# Design review: a nanobody against a bacterial thiopeptide-type bacteriocin biosynthesis domain-containing protein

Target sequence: MELMILYHQAFDLYHSVYRLLQILTYFDRNEYVEVERLRIWDFYLLFPNKMSNIKLKRDEKDVRLMIKIFILKDSNPYELLSDNRKMFEKIKPYQLGALKCLASYGIIDKDYLHSNRVTIVSKKILSTYTSKFEPLEPKEVNAIRLLTSHFYLMPLFGEFGLKARTQLLESKYDA

Starting nanobody, numbered sequentially along the chain: DVQLQASGGGSVQAGGSLRLSCVASQNISYIPYLGWYRQVPGSQRERVALIFGDNTLYAGSVEGRFTISRDNAKNSIYLQMNNLKPEDSAVYYCRALASRSYWGQGTQVTVSS

Co-folded model of the target and the binder:
């Protein structure tokens, strides 16, 4: 029951488009992002309290403090009931469908998307869509800023890469 | 790699002000986490102030007296220190956390009573 509201948003194509547009707005770089990294960022935008479980190195203690102070919301019991990997797999079709929509509208580059990479065609075009959207809550903005910066500046793969730190592994398809 | 050069330390009487500067060798606009730390001989390095996005966090002992800021165009972070107290005397280090932690060489602040 407690997952019903988040389940609707996580499994809603239009809300997925909205979330990805918001994330890409804060990804203020002339660089691509891997599709799987973007999916991981979106997972934590949906479930920000789960950021407290991301494995951090010893010199990242202040990152853990920033998550605690500026990102975590009041207790959310339904996040304790869900399997992160299972939920990450379940939202994938909606995330990929949203990316296909963004590519078909010319917001992201479709050739890059075929190579599992996301790049914005134009920041001006992106901002015309997002300027009309309901603004994110401050804690959501803080989450996106940390995700699109600190959790971009590390490799996706490897022992201390984003996938290993989050354990958001897709079973036999994670290669 | 990020190289950080700290400056602006010195001697000042209690109640005075100093402004520390730290210049980075690379573009800091993409570094989400910038801060100032200080160390008194015989003690561990402690957090004084940090910037995270639009947020700042201060140690309780300096809140209301110190202000951290950054200027991305100059690749610099600053610490404005007002109403200085003798207990603020320390070596101050700037820090950037990117793929790993990068530290400035430190700048001495001495506050005389």
């Amino acid at each position: 029951m407690e997952l019903m509201i988040l389940y609707h948003q996580a499994f809603d194509l239009y809300h997925s488009v909205y979330r990805l547009l918001q994330i890409l707005t804060y990804f203020d770089r002339n660089e691509y992002v891997e599709v799987e990294r973007l999916r991981i960022w979106d997972f934590y935008l949906l479930f920000p309290n789960k950021m407290s479980n991301i494995k951090l190195k010893r010199d990242e203690k202040d990152v853990r403090l920033m998550i605690k102070i500026f990102i975590l919301k009041d207790s959310n019991p339904y996040e304790l009931l869900s399997d992160n990997r299972k939920m990450f797999e379940k939202i994938k079709p909606y995330q990929l469908g949203a990316l296909k929509c963004l590519a078909s509208y010319g917001i992201i580059d479709k050739d890059y998307l075929h190579s599992n990479r996301v790049t914005i065609v134009s920041k001006k075009i992106l901002s015309t869509y997002t300027s009309k959207f309901e603004p994110l809550e401050p804690k959501e903005v803080n989450a996106i800023r940390l995700l699109t910066s600190h959790f971009y500046l590390m490799p996706l793969f490897g022992e201390f890469g984003l996938k290993a730190r989050t354990q958001l592994l897709e079973s036999k398809y994670d290669a | 790699d990020v190289q950080l050069q700290a400056s602006g330390g010195g001697s000042v009487q209690a109640g005075g002000s100093l402004r520390l500067s730290c210049v980075a060798s690379q573009n800091i606009s993409y570094i989400p986490y910038l801060g100032w730390y200080r160390q008194v001989p015989g003690s561990q390095r402690e957090r004084v102030a940090l910037i995270f996005g639009d947020n700042t966090l201060y140690a309780g002992s300096v809140e209301g007296r110190f202000t951290i800021s950054r200027d991305n165009a100059k690749n610099s972070i600053y610490l404005q220190m007002n109403n200085l107290k003798p207990e603020d005397s320390a070596v101050y280090y700037c820090r950037a956390l990117a793929s790993r932690s990068y530290w400035g060489q430190g700048t001495q602040v001495t506050v005389s009573s």

All structures and substitution effects described here come from computational prediction rather than measurement.

1. The binder takes Y to E at position 30 in CDR1 and N to K at position 55 in CDR2, and ranks far lower than the starting design. Originally, Y30 rests against target R29 and makes a backbone hydrogen bond to it, while N55 lies against target F70 and hydrogen-bonds to N142. The variant cannot be placed reliably on the target, so neither substitution can be singled out. The starting design remains the incumbent.

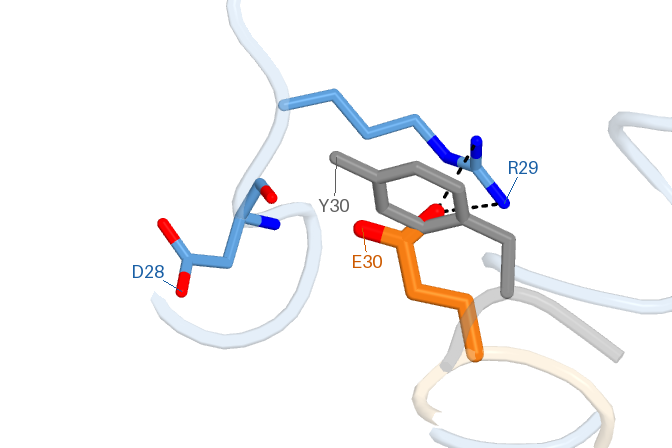
Y to E at position 30 beside target D28 and R29, with the old side chain gray, the new one orange and target residues blue. Only one of the repeated predictions is pictured each time, with dashes for its possible hydrogen bonds; the discussion ignores those that don't recur across predictions.

2. Y to H at position 30, with F to Q at position 52 in CDR2, leaves computed binding about level. H30 preserves the contacts with target R29. Binder F52 reaches target M66, F70, N142 and L146, a largely hydrophobic helical surface, whereas the polar Q52 retains only M66. The contacts do not explain why this loss costs so little. Neither substitution is kept.

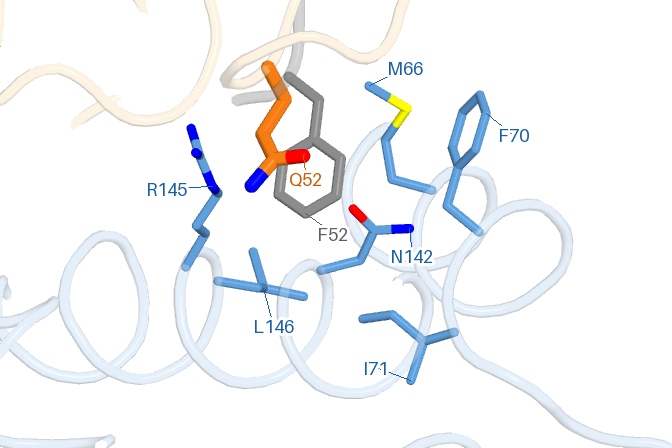
F to Q at position 52, with target M66, F70, N142 and L146 among the surrounding residues.

3. T to G at position 56 in CDR2 and R to M at position 100 in CDR3 have a neutral predicted effect. Position 56 only grazes target F70 with either residue, and M100 gives up a faint contact with target D59. Binder L57 gains contact with F70. Both substituted positions appear peripheral in this pose, and the incumbent stays.

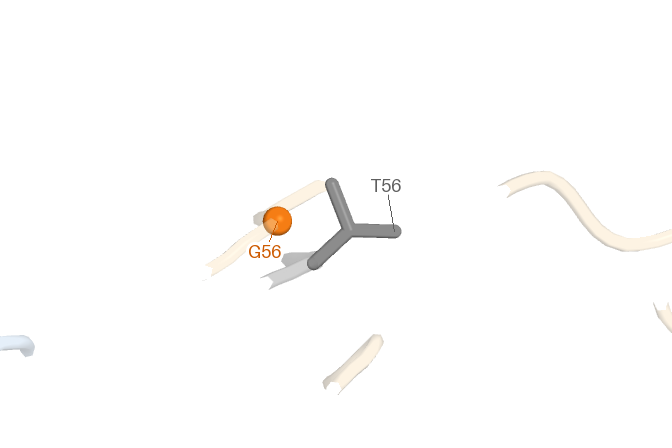
T to G at position 56, with no target residue near enough to draw.

4. With D to K at position 54 in CDR2 and S to R at position 101 in CDR3, the rank is essentially unchanged. The binder loses the D54 salt bridge to target R145, the S101 backbone hydrogen bond to target D59, and the R95 salt bridge to target D62. Neither new side chain finds a steady partner. These polar links may contribute little on balance, perhaps because forming them means shedding water. The variant is set aside.

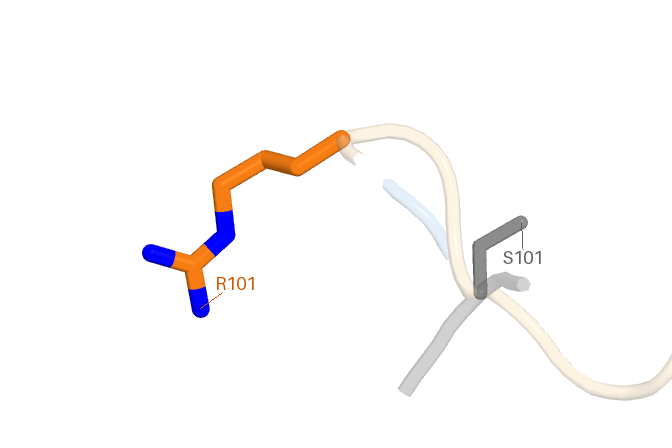
S to R at position 101, with the old binder laid onto the new pose and no target residue near enough to draw.

5. Y to R at position 30, paired with N to Y at position 55, is predicted to weaken binding. The old residues engage target R29, F70 and N142, but the variant's placement is too uncertain to say what replaces those contacts. The incumbent is retained.

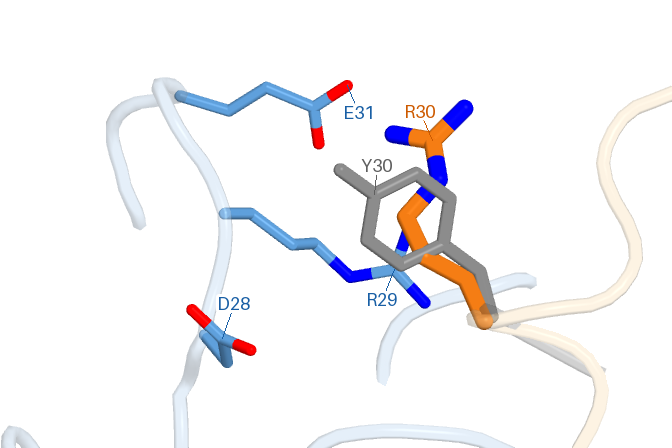
Y to R at position 30 near target D28, R29 and E31, with the variant laid onto the earlier pose.

6. Y to R at position 30 now comes with L to V at position 97 in CDR3, and computed binding goes up. Position 30 leaves target R29 to lie against the neighbouring loop residue D28 and form a salt bridge. The shorter V97 loses the contacts that L97 makes with target E60 and H150. Charge pairing is a plausible source of the gain, although neither substitution is tested alone. Both enter the incumbent.

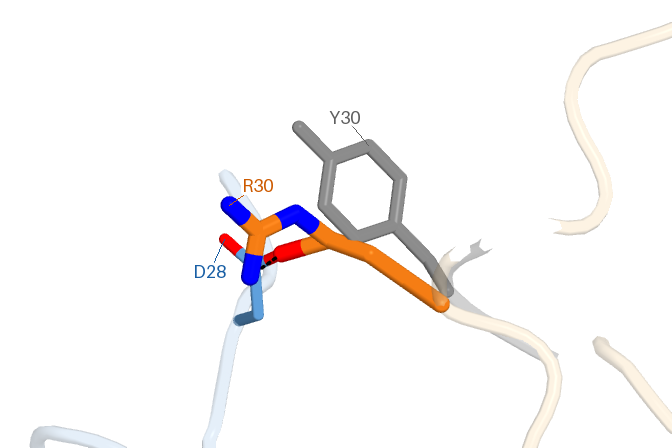
Y to R at position 30 beside target D28, with the old binder laid onto the new pose.

7. For R to Y at position 30 with S to F at position 99 in CDR3, the predicted effect is negative. Y30 returns to target R29, giving up the D28 salt bridge, and binder L50 loses touch with target D62. F99 spreads over target L153, M154 and P155, where serine only brushes L153. The added hydrophobic contact either fails to cover the losses or is itself unfavorable. The incumbent stands.

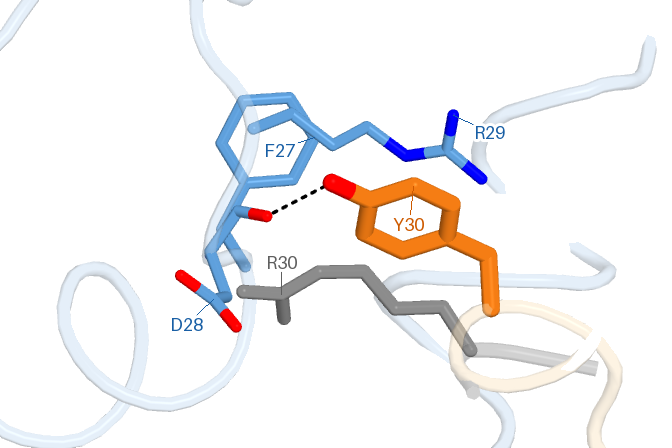
R to Y at position 30 near target F27, D28 and R29, with the old binder laid onto the new pose.

8. A variant with N to D at position 55 and L to N at position 57, both in CDR2, ranks lower. D55 keeps the contacts with target F70 and N142, while N57 holds target I69 and F70 but loses L65. The pose shifts: binder Y37, R47 and L50 lose their respective hydrogen bond, salt bridge and packing with target D62. L50 moves to F70 and binder V97 meets D62. A polar residue at 57 may suit this hydrophobic patch poorly, but the new charge at 55 could also matter. Neither is kept.

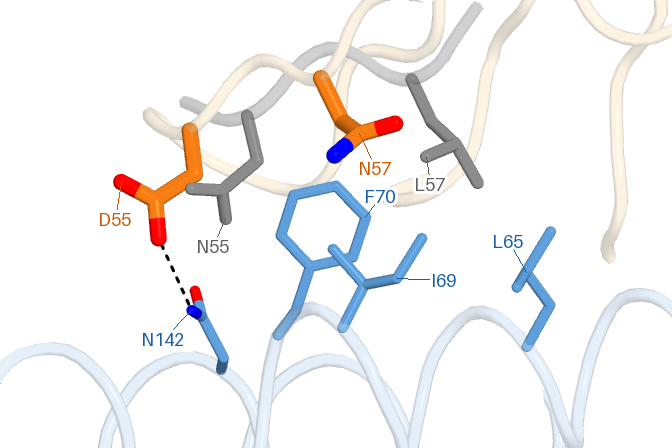
L to N at position 57 and N to D at position 55, with target L65, I69, F70 and N142.

9. N to Y at position 55, made alone, sends computed binding sharply down. Asparagine fits against target F70 while hydrogen-bonding to N142, and with tyrosine no dependable pose emerges. The ring may be too bulky for this site, which would also help explain variant 5. N55 stays.

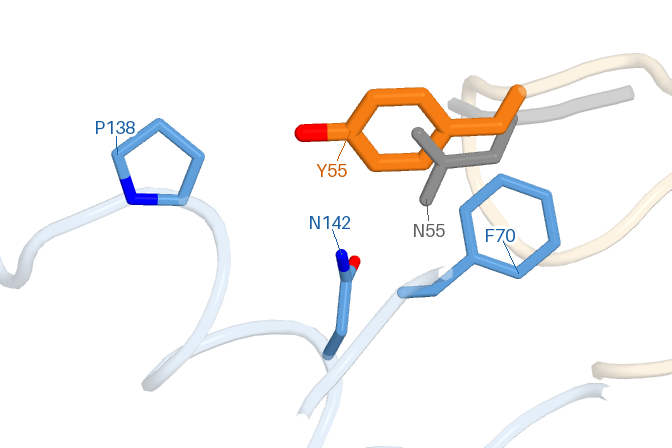
N to Y at position 55 beside target F70, P138 and N142.

10. L to V at position 57 and A to D at position 98 in CDR3 have a strongly negative predicted effect. V57 reaches target F70 but no longer L65 or I69. D98 makes a backbone hydrogen bond to target H150 and sits against L153, which alanine only skims. Lost hydrophobic coverage and a carboxylate beside a leucine are both possible causes. The incumbent is unchanged.

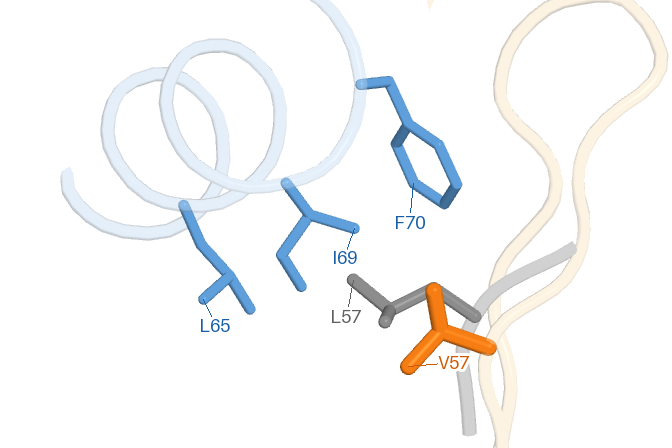
L to V at position 57, with target L65, I69 and F70.

11. L to I at position 57 together with S to D at position 101 is predicted to strengthen binding. I57 keeps target L65 and F70 and exchanges I69 for M66, while D101 meets target L153 where serine has no steady partner. Elsewhere, binder P32 moves from target S149 to R145, V97 picks up S149, and R47 settles against target D62 as R95 loses its salt bridge there. Isoleucine preserves hydrophobic bulk in a different shape, but the gain may reflect this wider rearrangement. Both substitutions carry forward.

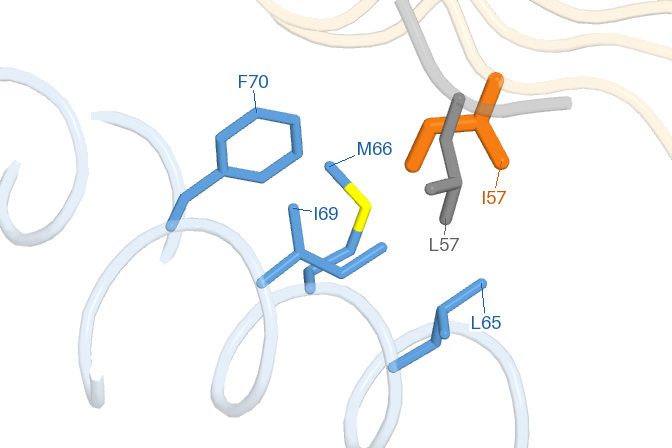
L to I at position 57, with target L65, M66, I69 and F70.

12. The single substitution S to R at position 99 ranks far lower. In the incumbent, S99 hydrogen-bonds to target D28 and nestles against Y152. R99 instead forms a salt bridge with target E31, while binder R100 loses its own bridge to E31 and V97 loses target S149. The long arginine appears to take its neighbour's partner while sacrificing the serine's close fit. S99 is retained.

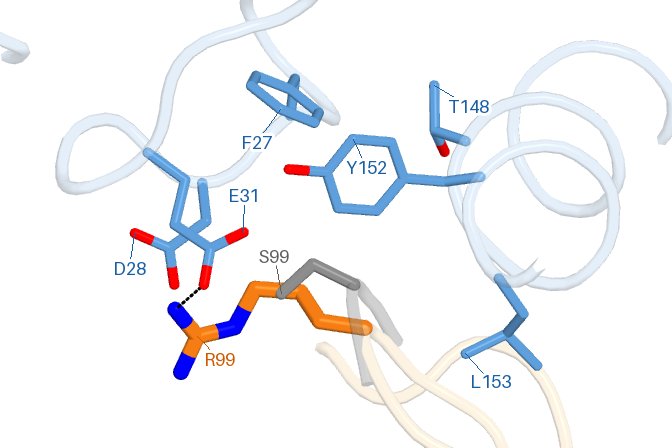
S to R at position 99, with nearby target residues including D28, E31 and Y152.

13. For A to G at position 98 alone, the predicted effect is positive. Both residues make only glancing contact with target T148, S149 and L153, so the contacts do not explain the gain. Glycine's backbone freedom may let CDR3 settle more comfortably. This variant becomes the incumbent.

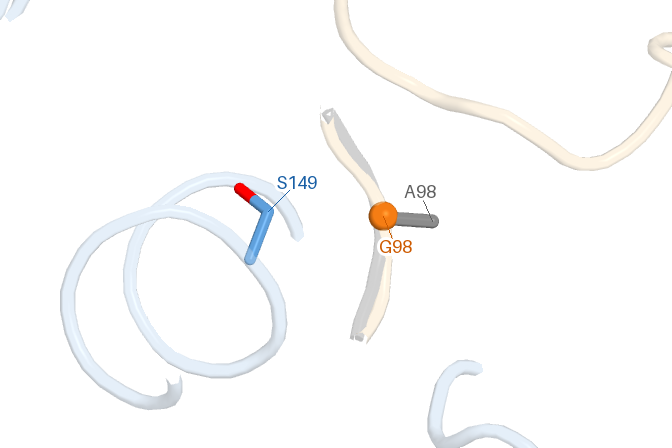
A to G at position 98 beside target S149.

14. With N to V at position 55 and I to V at position 57, computed binding goes down. V55 still touches target F70, but V57 trades target M66 and F70 for I69. As in variant 10, valine may be too short to cover the patch, though both variants carry a second substitution. The incumbent holds.

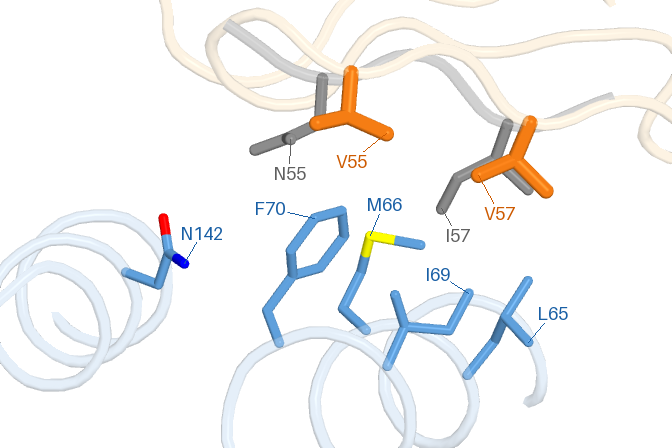
I to V at position 57 and N to V at position 55, with target L65, M66, I69, F70 and N142.

15. N to D at position 55 plus R to G at position 100 is predicted to weaken binding. D55 stays against target F70, while G100 loses the salt bridge to target E31 and only brushes R29 and L153. Binder R30 leaves the like-charged target K123 and regains its bridge to D28, and binder R95 regains its bridge to D62. However, binder R47 and V97 lose their packing against target D62 and L153, respectively. Losing the E31 pairing may contribute, but D55 also appears in the lower-ranked variant 8. Neither substitution is adopted.

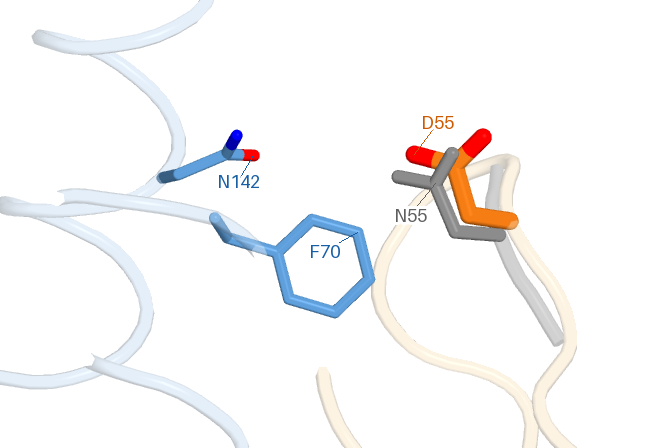
N to D at position 55 beside target F70 and N142.

The best design is variant 13, which carries R30, I57, V97, G98 and D101. It ranks far higher than the start, and its interface is predicted with confidence.

Final sequence: DVQLQASGGGSVQAGGSLRLSCVASQNISRIPYLGWYRQVPGSQRERVALIFGDNTIYAGSVEGRFTISRDNAKNSIYLQMNNLKPEDSAVYYCRAVGSRDYWGQGTQVTVSS

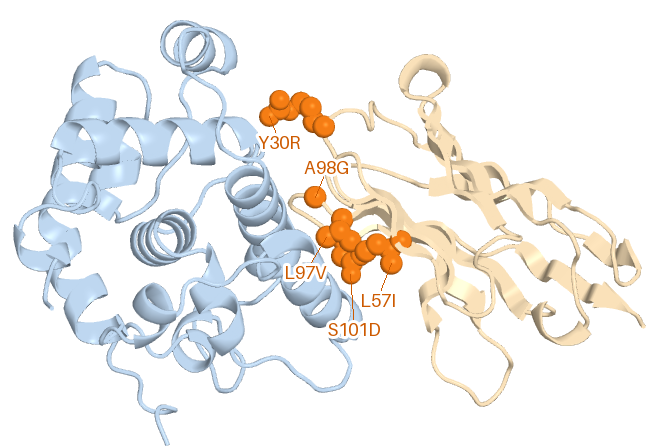
The whole final complex, with the target pale blue, the binder pale orange and side chains that differ from the start as orange spheres.

The predictions favor a binder that covers the target's hydrophobic helical surface and pairs with nearby acidic residues. Binder F52 and I57 cover target M66 and F70, with F52 extending to N142, R145 and L146. Position 57 appears to want a hydrophobic side chain the size of leucine or isoleucine, whereas 52 tolerates glutamine in the one pairing tried. Asparagine is favored at 55: every variant replacing it ranks lower, although only tyrosine is tested alone. Target D62 takes hydrogen bonds from binder Y33 and framework Y37 and a salt bridge from framework R47, none of which is tested by substitution.

In CDR3, the favored arrangement has V97 against target S149, H150 and L153, glycine at 98, and a small polar serine at 99 bonding to target D28. Binder R100 pairs with target E31, and D101 lies beside L153. Arginine at 30 accompanies a predicted gain, but it ends up hydrogen-bonded to the backbone of target T25 and close to K123, so its earlier salt bridge seems dispensable. The predictions argue most clearly against tyrosine at 55 and arginine at 99. They argue more tentatively against valine or asparagine at 57, aspartate at 98, phenylalanine at 99 and glycine at 100.